The target is a thioesterase from Bacillales.

Target sequence: MKTIPDVDVYVRFCETDAGGHVSNTSYFCYLEEARTKFFTDIHFGFEQANEERSFILARTECDFIAQAYAAQTLTVKSWIEHIGTKSFTLLHEIYEKKTDTLLARGRAVVVCFNFIEQRSVGIFPELRRTLREYIDTGSAQEV

Starting minibinder sequence: GPNEPGKSIRVDIDIDARGPLPLFTIRVRARTPQDLDAVAELARRVLYALGWEVVSDRAVPASPDGTEVTVNASARRR

Modelled complex:
Amino acid sequence: MKTIPDVDVYVRFCETDAGGHVSNTSYFCYLEEARTKFFTDIHFGFEQANEERSFILARTECDFIAQAYAAQTLTVKSWIEHIGTKSFTLLHEIYEKKTDTLLARGRAVVVCFNFIEQRSVGIFPELRRTLREYIDTGSAQEV
Amino acid sequence: GPNEPGKSIRVDIDIDARGPLPLFTIRVRARTPQDLDAVAELARRVLYALGWEVVSDRAVPASPDGTEVTVNASARRR
């Protein structure tokens, strides 16, 4: 079983609000950065997509647990939570790297999509095989 | 602030790409009332991260208590 590599993100001052805390928007950007790196690593990124064989993000969620500040390094950990027929779900946790403090939990639902036909499609066979390499049979579910 | 402990935000994204520019419906759901301008900014940044540049957007309340907001956006591939 493969593990999705952690992604470290350096928090810049412009990513904080007037209170000095990382904004909601910035947390979602960190989650997206981790997803994009994973998709690139498995050769399912924007560069490999075409109009008939693509994907969309149907849902993204973030539960805020603790605050983060400029000049910290955050670690985004990622797992596959579920592989469905047309979609798969990624789970994320964001930690402050120095203290190992949990700051946020994220979840994303990615849907395989055909832009020519304007409809969701089944997970492409090669992608499904690759995603299965990252499933822990005791912690993830597949339909 | 907006990332206070115990809060969560859910963003649901739907696309209609049949016209000359794809149209996105972004539904933001939270546990506390949301500022429309802040939600519009969140929607624009989420779409940008997905490879879309928003051309126009409009955020409107989707619930009386302000905890649900809909953003309608048109965008082009960046």

All structures and effects on binding described here are computed predictions, not laboratory measurements.

The first mutant carries R77Q, in strand 4 of the binder, and may well bind the target more tightly than the starting design. R77 only grazes target F46 and S54, and Q77 makes no stable contact, so the contacts do not explain the gain. R77Q is kept in the parent sequence, the best design so far, on which the next mutant is built.

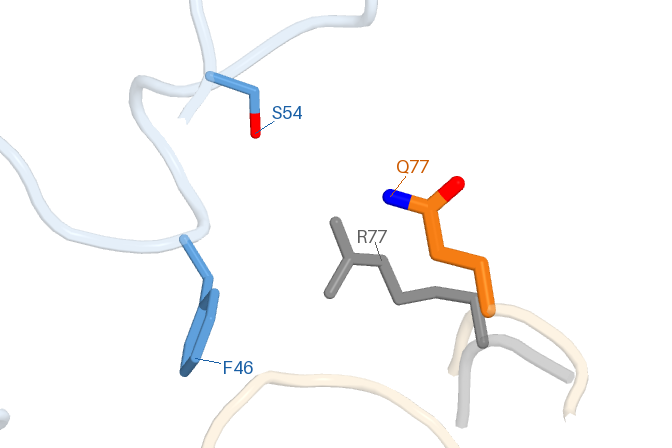
R77Q near target F46 and S54, with the old side chain in gray, the new one in orange and target residues in blue. Here and below, any dashes link polar atoms that lie close in one sampled model; a bond that most other predictions lack is treated as absent in the text.

D16L, in the loop after binder strand 1, is predicted to be a large regression from the parent sequence. D16 lightly touches target Q118, whereas L16 has no lasting contact. Neighboring binder A17 also loses its packing against target F115 and its backbone hydrogen bond to target Q118, which suggests that the aspartate helps shape this loop.

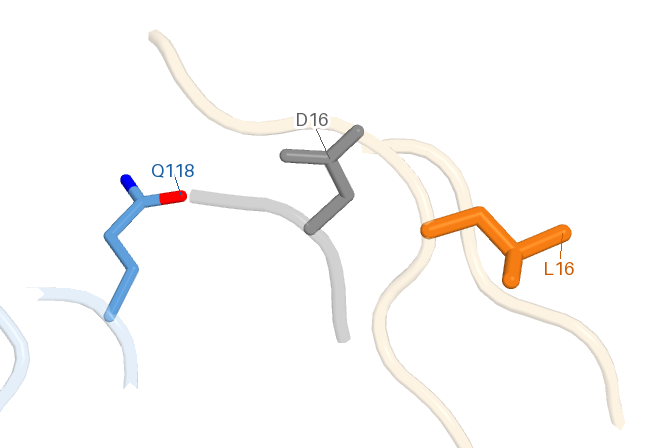
D16L, shown with target Q118.

Compared with the parent sequence, V46P in binder helix 2 ranks lower for predicted binding. Valine brushes target E32 and L57, while proline rests against L57. Nearby contacts rearrange: binder R45 trades target T25 for a salt bridge with target E32, and binder E41 and L50 gain packing, but binder V11 and A17 lose target F28 and F115, respectively. Proline lacks the amide hydrogen used in helical bonding and may distort the helix.

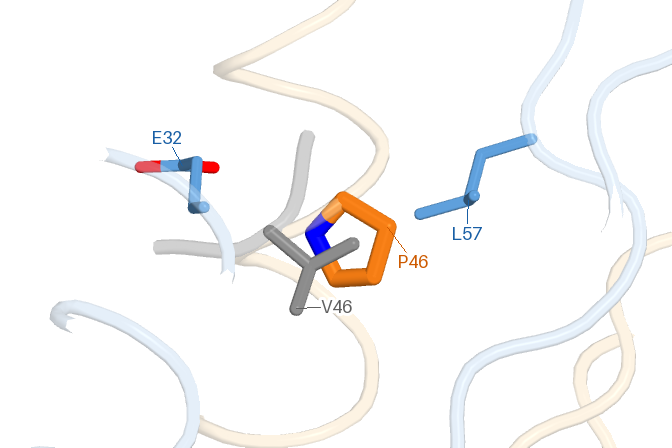
V46P, shown with target E32 and L57.

Taken alone, G6L, in the loop before binder strand 1, may well make binding much weaker than that of the parent sequence. G6 has no persistent contact in the current parent, while L6 forms a backbone hydrogen bond with target F64 and packs against target F64 and I65. These added contacts do not account for the decline.

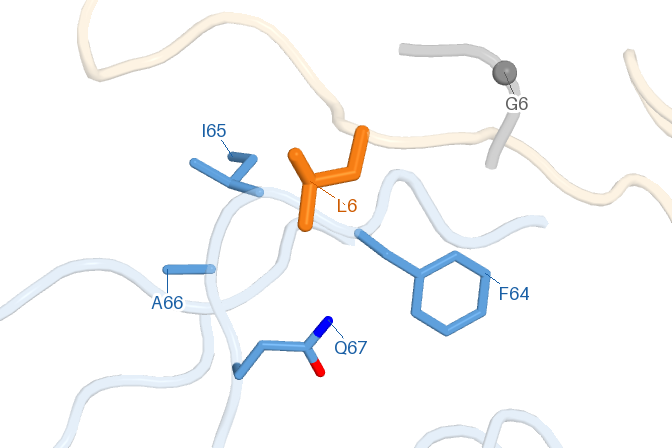
G6L with target F64, I65, A66 and Q67, with the old binder superimposed on the new pose.

For R18M, in the loop after binder strand 1, the prediction is a large step back from the parent sequence. Methionine keeps the arginine's packing against target Q118 and adds target F115. However, binder A17 loses its contacts with both residues, and binder L42 loses target T25. The new hydrophobic contact may come at the expense of the loop's original arrangement.

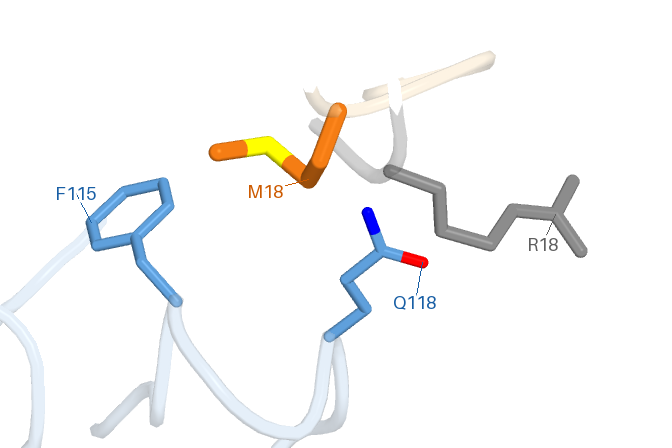
R18M, shown with target F115 and Q118.

Set against the parent sequence, S8R+G51W ranks far lower for predicted binding. In the parent, S8 in binder strand 1 lies against target D63, and G51, in the loop after helix 2, just reaches target F46. The mutant cannot be placed reliably on the target, so its contacts are unknown. Both mutations add considerable bulk, but neither can be singled out as the cause.

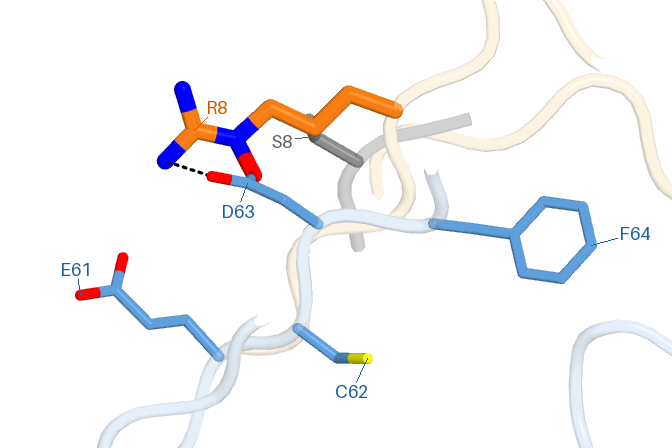
S8R, shown with target E61, C62, D63 and F64.

The I13V mutant, altered in binder strand 1, may well bind far less tightly than the parent sequence. Valine retains the backbone hydrogen bond with target A58 but loses the isoleucine's packing against target L57. Elsewhere, binder L50 gains target F55 and binder R45 loses target T25. The shorter side chain plausibly reaches too little of the target strand.

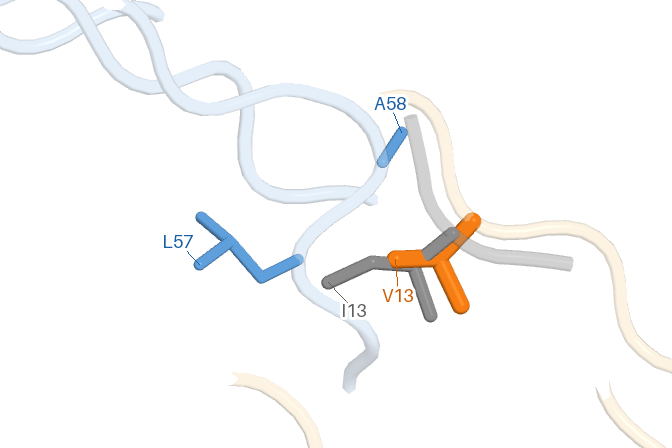
I13V, shown with target L57 and A58.

G6L+R10V, in the binder's opening loop and strand 1, is a predicted improvement on the parent sequence. L6 forms a backbone hydrogen bond with target F64 and packs against target I65. V10 preserves packing against target R59 and E61 while removing a positive charge beside R59. Binder N3 and K7 gain hydrogen bonds to target R105 and N24, respectively. Because G6L alone fares so poorly, R10V makes the difference in this background, perhaps by easing repulsion and favoring a strand conformation. R10V is not tested alone, and both mutations enter the parent sequence.

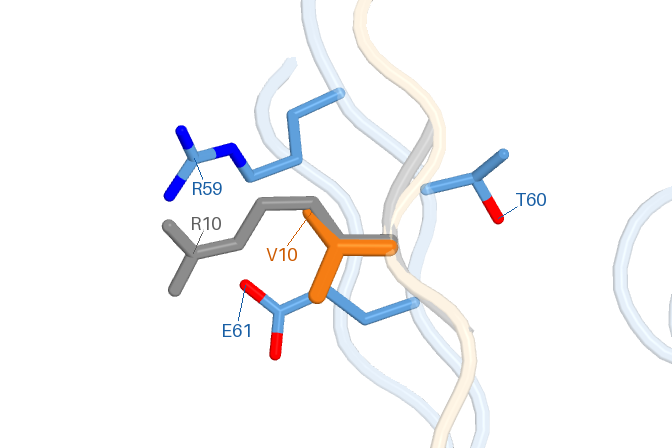
R10V, shown with target R59, T60 and E61.

Benchmarked against the updated parent sequence, R29H in binder strand 2 ranks about equally for predicted binding. R29 lies near the like-charged target R59, and H29 makes no stable contact. Removing a positive charge near R59 therefore does not seem to help at every position, and the mutation is not retained.

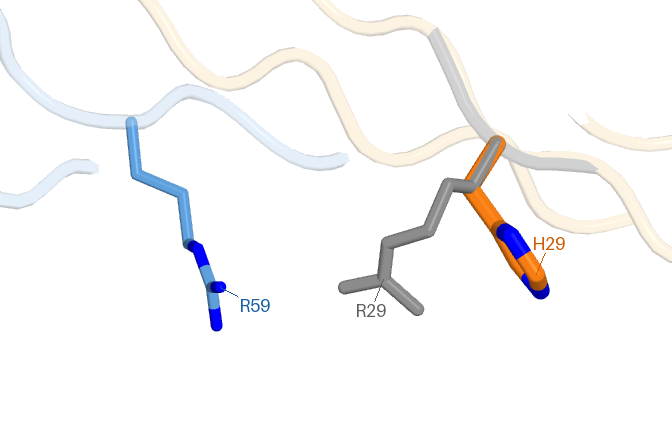
R29H, shown with target R59.

The V11F+R18Q mutant may well bind much less tightly than the parent sequence. In binder strand 1, F11 keeps the valine's packing against target F28 and T60 and its backbone hydrogen bond with T60. In the following loop, Q18 still lies against target Q118 and adds a hydrogen bond to it through the backbone. The contacts offer no explanation. The aromatic ring might crowd the interface, but its effect cannot be separated from that of R18Q.

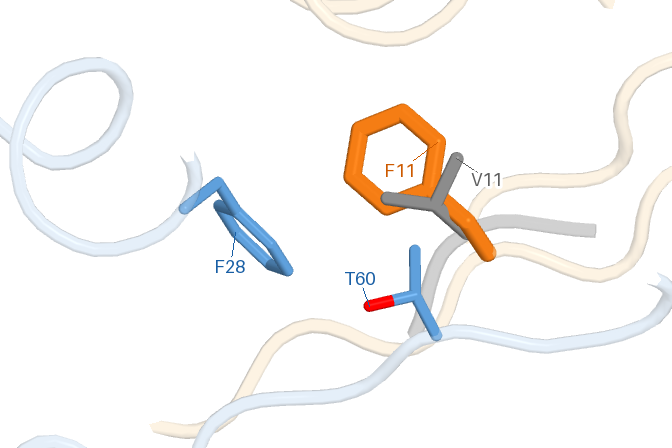
V11F, shown with target F28 and T60.

A49L, in binder helix 2, brings essentially no predicted change from the parent sequence. Alanine packs against E32 of the target helix, and leucine reaches target C29 as well. The site appears to accept a larger hydrophobic side chain without benefiting from it, and A49 stays.

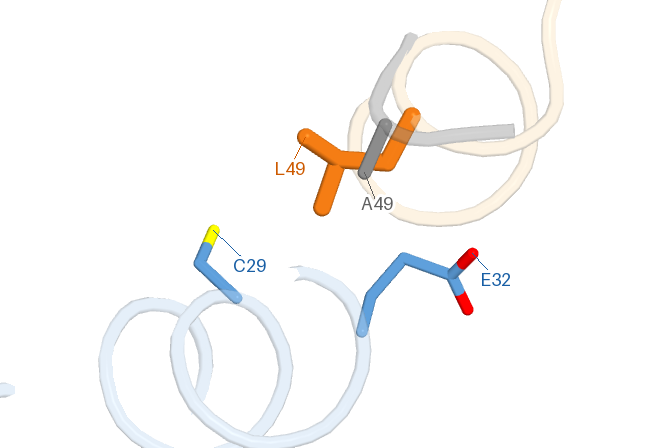
A49L, shown with target C29 and E32.

Relative to the parent sequence, L42Y in binder helix 2 ranks far lower for computed binding. Both side chains pack against target T25 and F28. In the mutant, binder R45 loses target T25, while binder K7 gains packing against target N24. These small differences leave the size of the drop unexplained, although the larger, more polar tyrosine may fit poorly between the two helices.

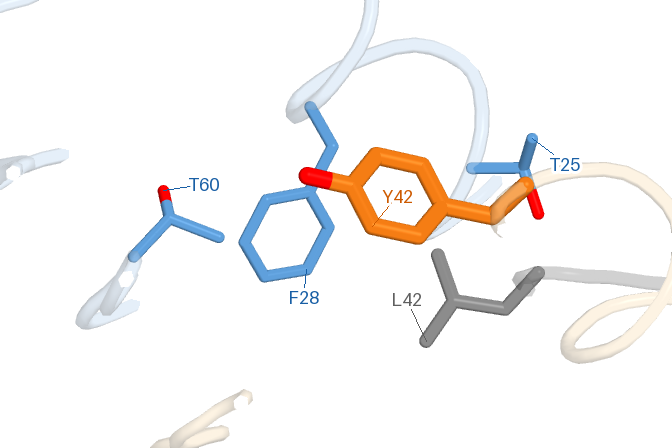
L42Y, shown with target T25, F28 and T60.

The R45H mutant, also altered in binder helix 2, may well bind about as tightly as the parent sequence. Histidine sits against target T25 and C29 as arginine does, though binder L42 loses its contact with T25. The arginine's charge thus seems dispensable here, but with no gain the parent keeps R45.

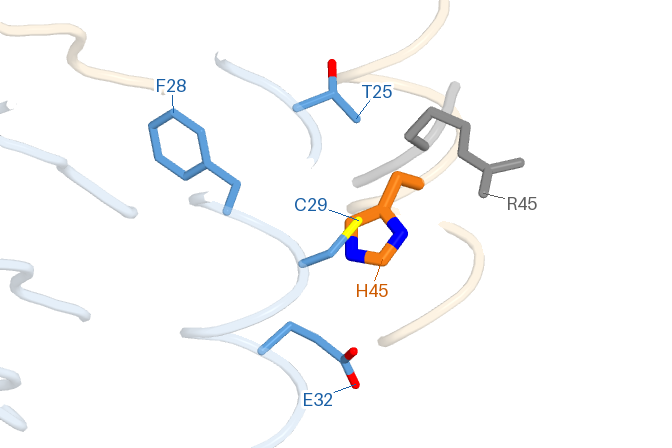
R45H, shown with target T25, F28, C29 and E32.

S8I+R18Q is modelled as a large regression from the parent sequence. In binder strand 1, the hydrogen bond from S8 to target D63 gives way to packing of I8 against target F64. In the following loop, Q18 loses the contact that R18 makes with target Q118, and the binder as a whole sits differently. Isoleucine cannot replace the serine hydroxyl, which may matter, but R18Q is never tested alone and either mutation could be responsible.

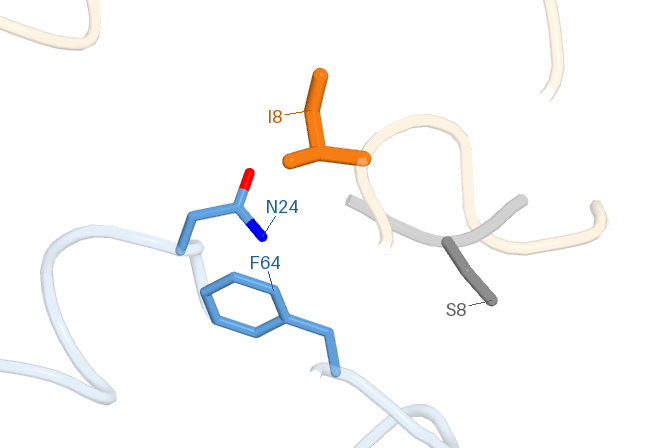
S8I with target N24 and F64, with the old binder superimposed on the new pose.

Compared with the parent sequence, I13R in binder strand 1 ranks higher for predicted binding. The backbone hydrogen bond with target A58 persists, while packing moves from target L57 to I56 and A58. The binder also shifts: its G1 gains a backbone hydrogen bond with target I65, and its E4 and L6 pack against target F64 and N24, respectively. In exchange, it gives up hydrogen bonds from N3 to target R105 and from L6 to target F64, and the packing of P5 against target D63. A long, flexible side chain may lie along the target strand in a way that permits this new fit. I13R joins the parent sequence.

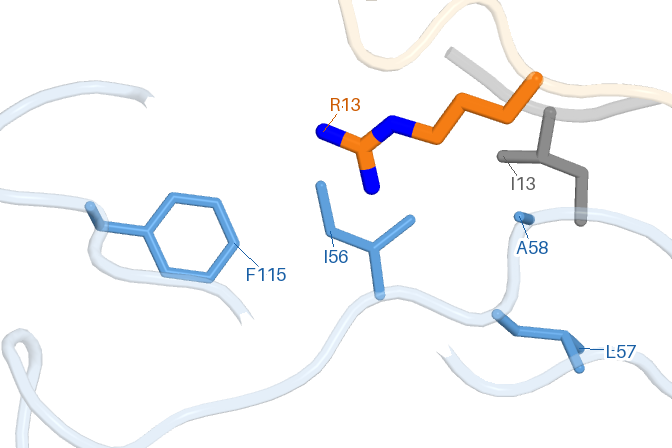
I13R, shown with target I56, L57, A58 and F115.

Taken alone, I9L in binder strand 1 may well leave binding about as tight as that of the new parent sequence. Leucine reproduces the packing against target F28 and F64 and the backbone hydrogen bond with target C62, although binder L50 loses target F28. This aromatic patch appears to accept either aliphatic isomer, and I9 is kept.

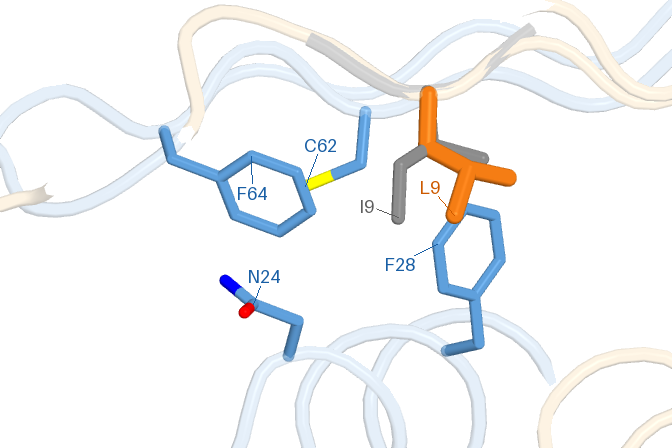
I9L, shown with target N24, F28, C62 and F64.

For R13K, in binder strand 1, the prediction is little or no change from the parent sequence. Lysine keeps both the backbone hydrogen bond and the packing with target A58, but no longer lies against target I56. This suggests that a long, flexible, positively charged side chain suffices and that the guanidinium group is not essential. R13 remains.

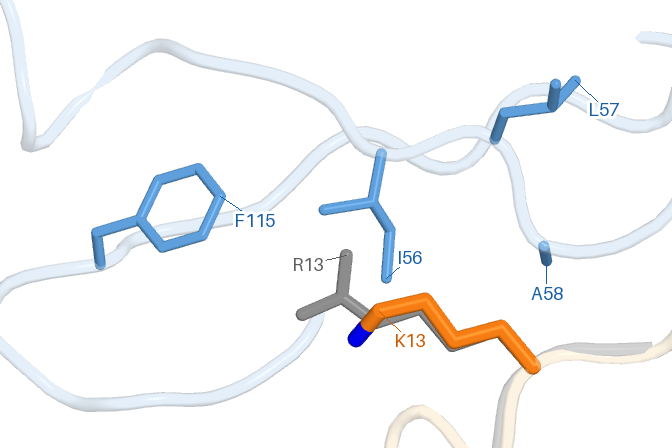
R13K, shown with target I56, L57, A58 and F115.

The best design overall is G6L+R10V+I13R+R77Q, which ranks far above the starting design for predicted binding and has a confidently modelled interface.

Final sequence: GPNEPLKSIVVDRDIDARGPLPLFTIRVRARTPQDLDAVAELARRVLYALGWEVVSDRAVPASPDGTEVTVNASARQR

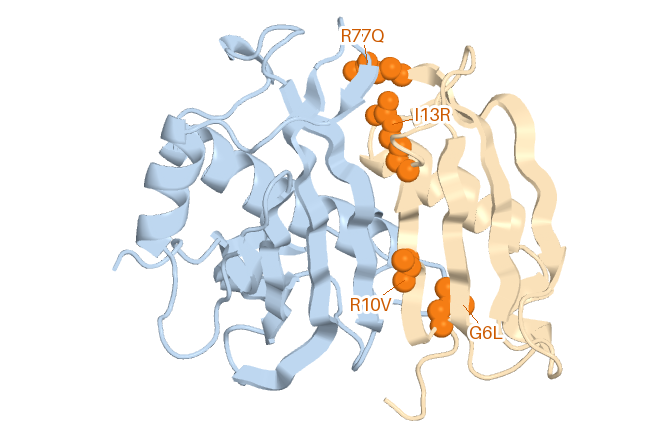
The final complex, with the target in pale blue, the binder in pale orange and side chains that differ from the start as orange spheres.

The predictions favor a binder that pairs a strand with the target's own, through backbone hydrogen bonds from binder positions 7, 9, 11 and 13 to target F64, C62, T60 and A58, respectively. Along this strand they favor isoleucine or leucine at 9, against target F28 and F64, and valine over arginine at 10, beside target R59, which forms a salt bridge with binder D12. At 13, a long arginine or lysine is preferred to isoleucine, and isoleucine to valine. In the best design, binder I15 covers target I56, A58 and V111, while binder V46 and L50 supply aliphatic packing around target F28.

The predictions disfavor proline at binder position 46, tyrosine at 42, leucine at 6 without R10V, and the hydrophobic loop replacements D16L and R18M. Larger residues at 8, 11 and 51 also fare poorly, though only double mutants support that caution. The substitutions tried at 29, 45 and 49 make little difference, and an added contact does not by itself improve predicted binding.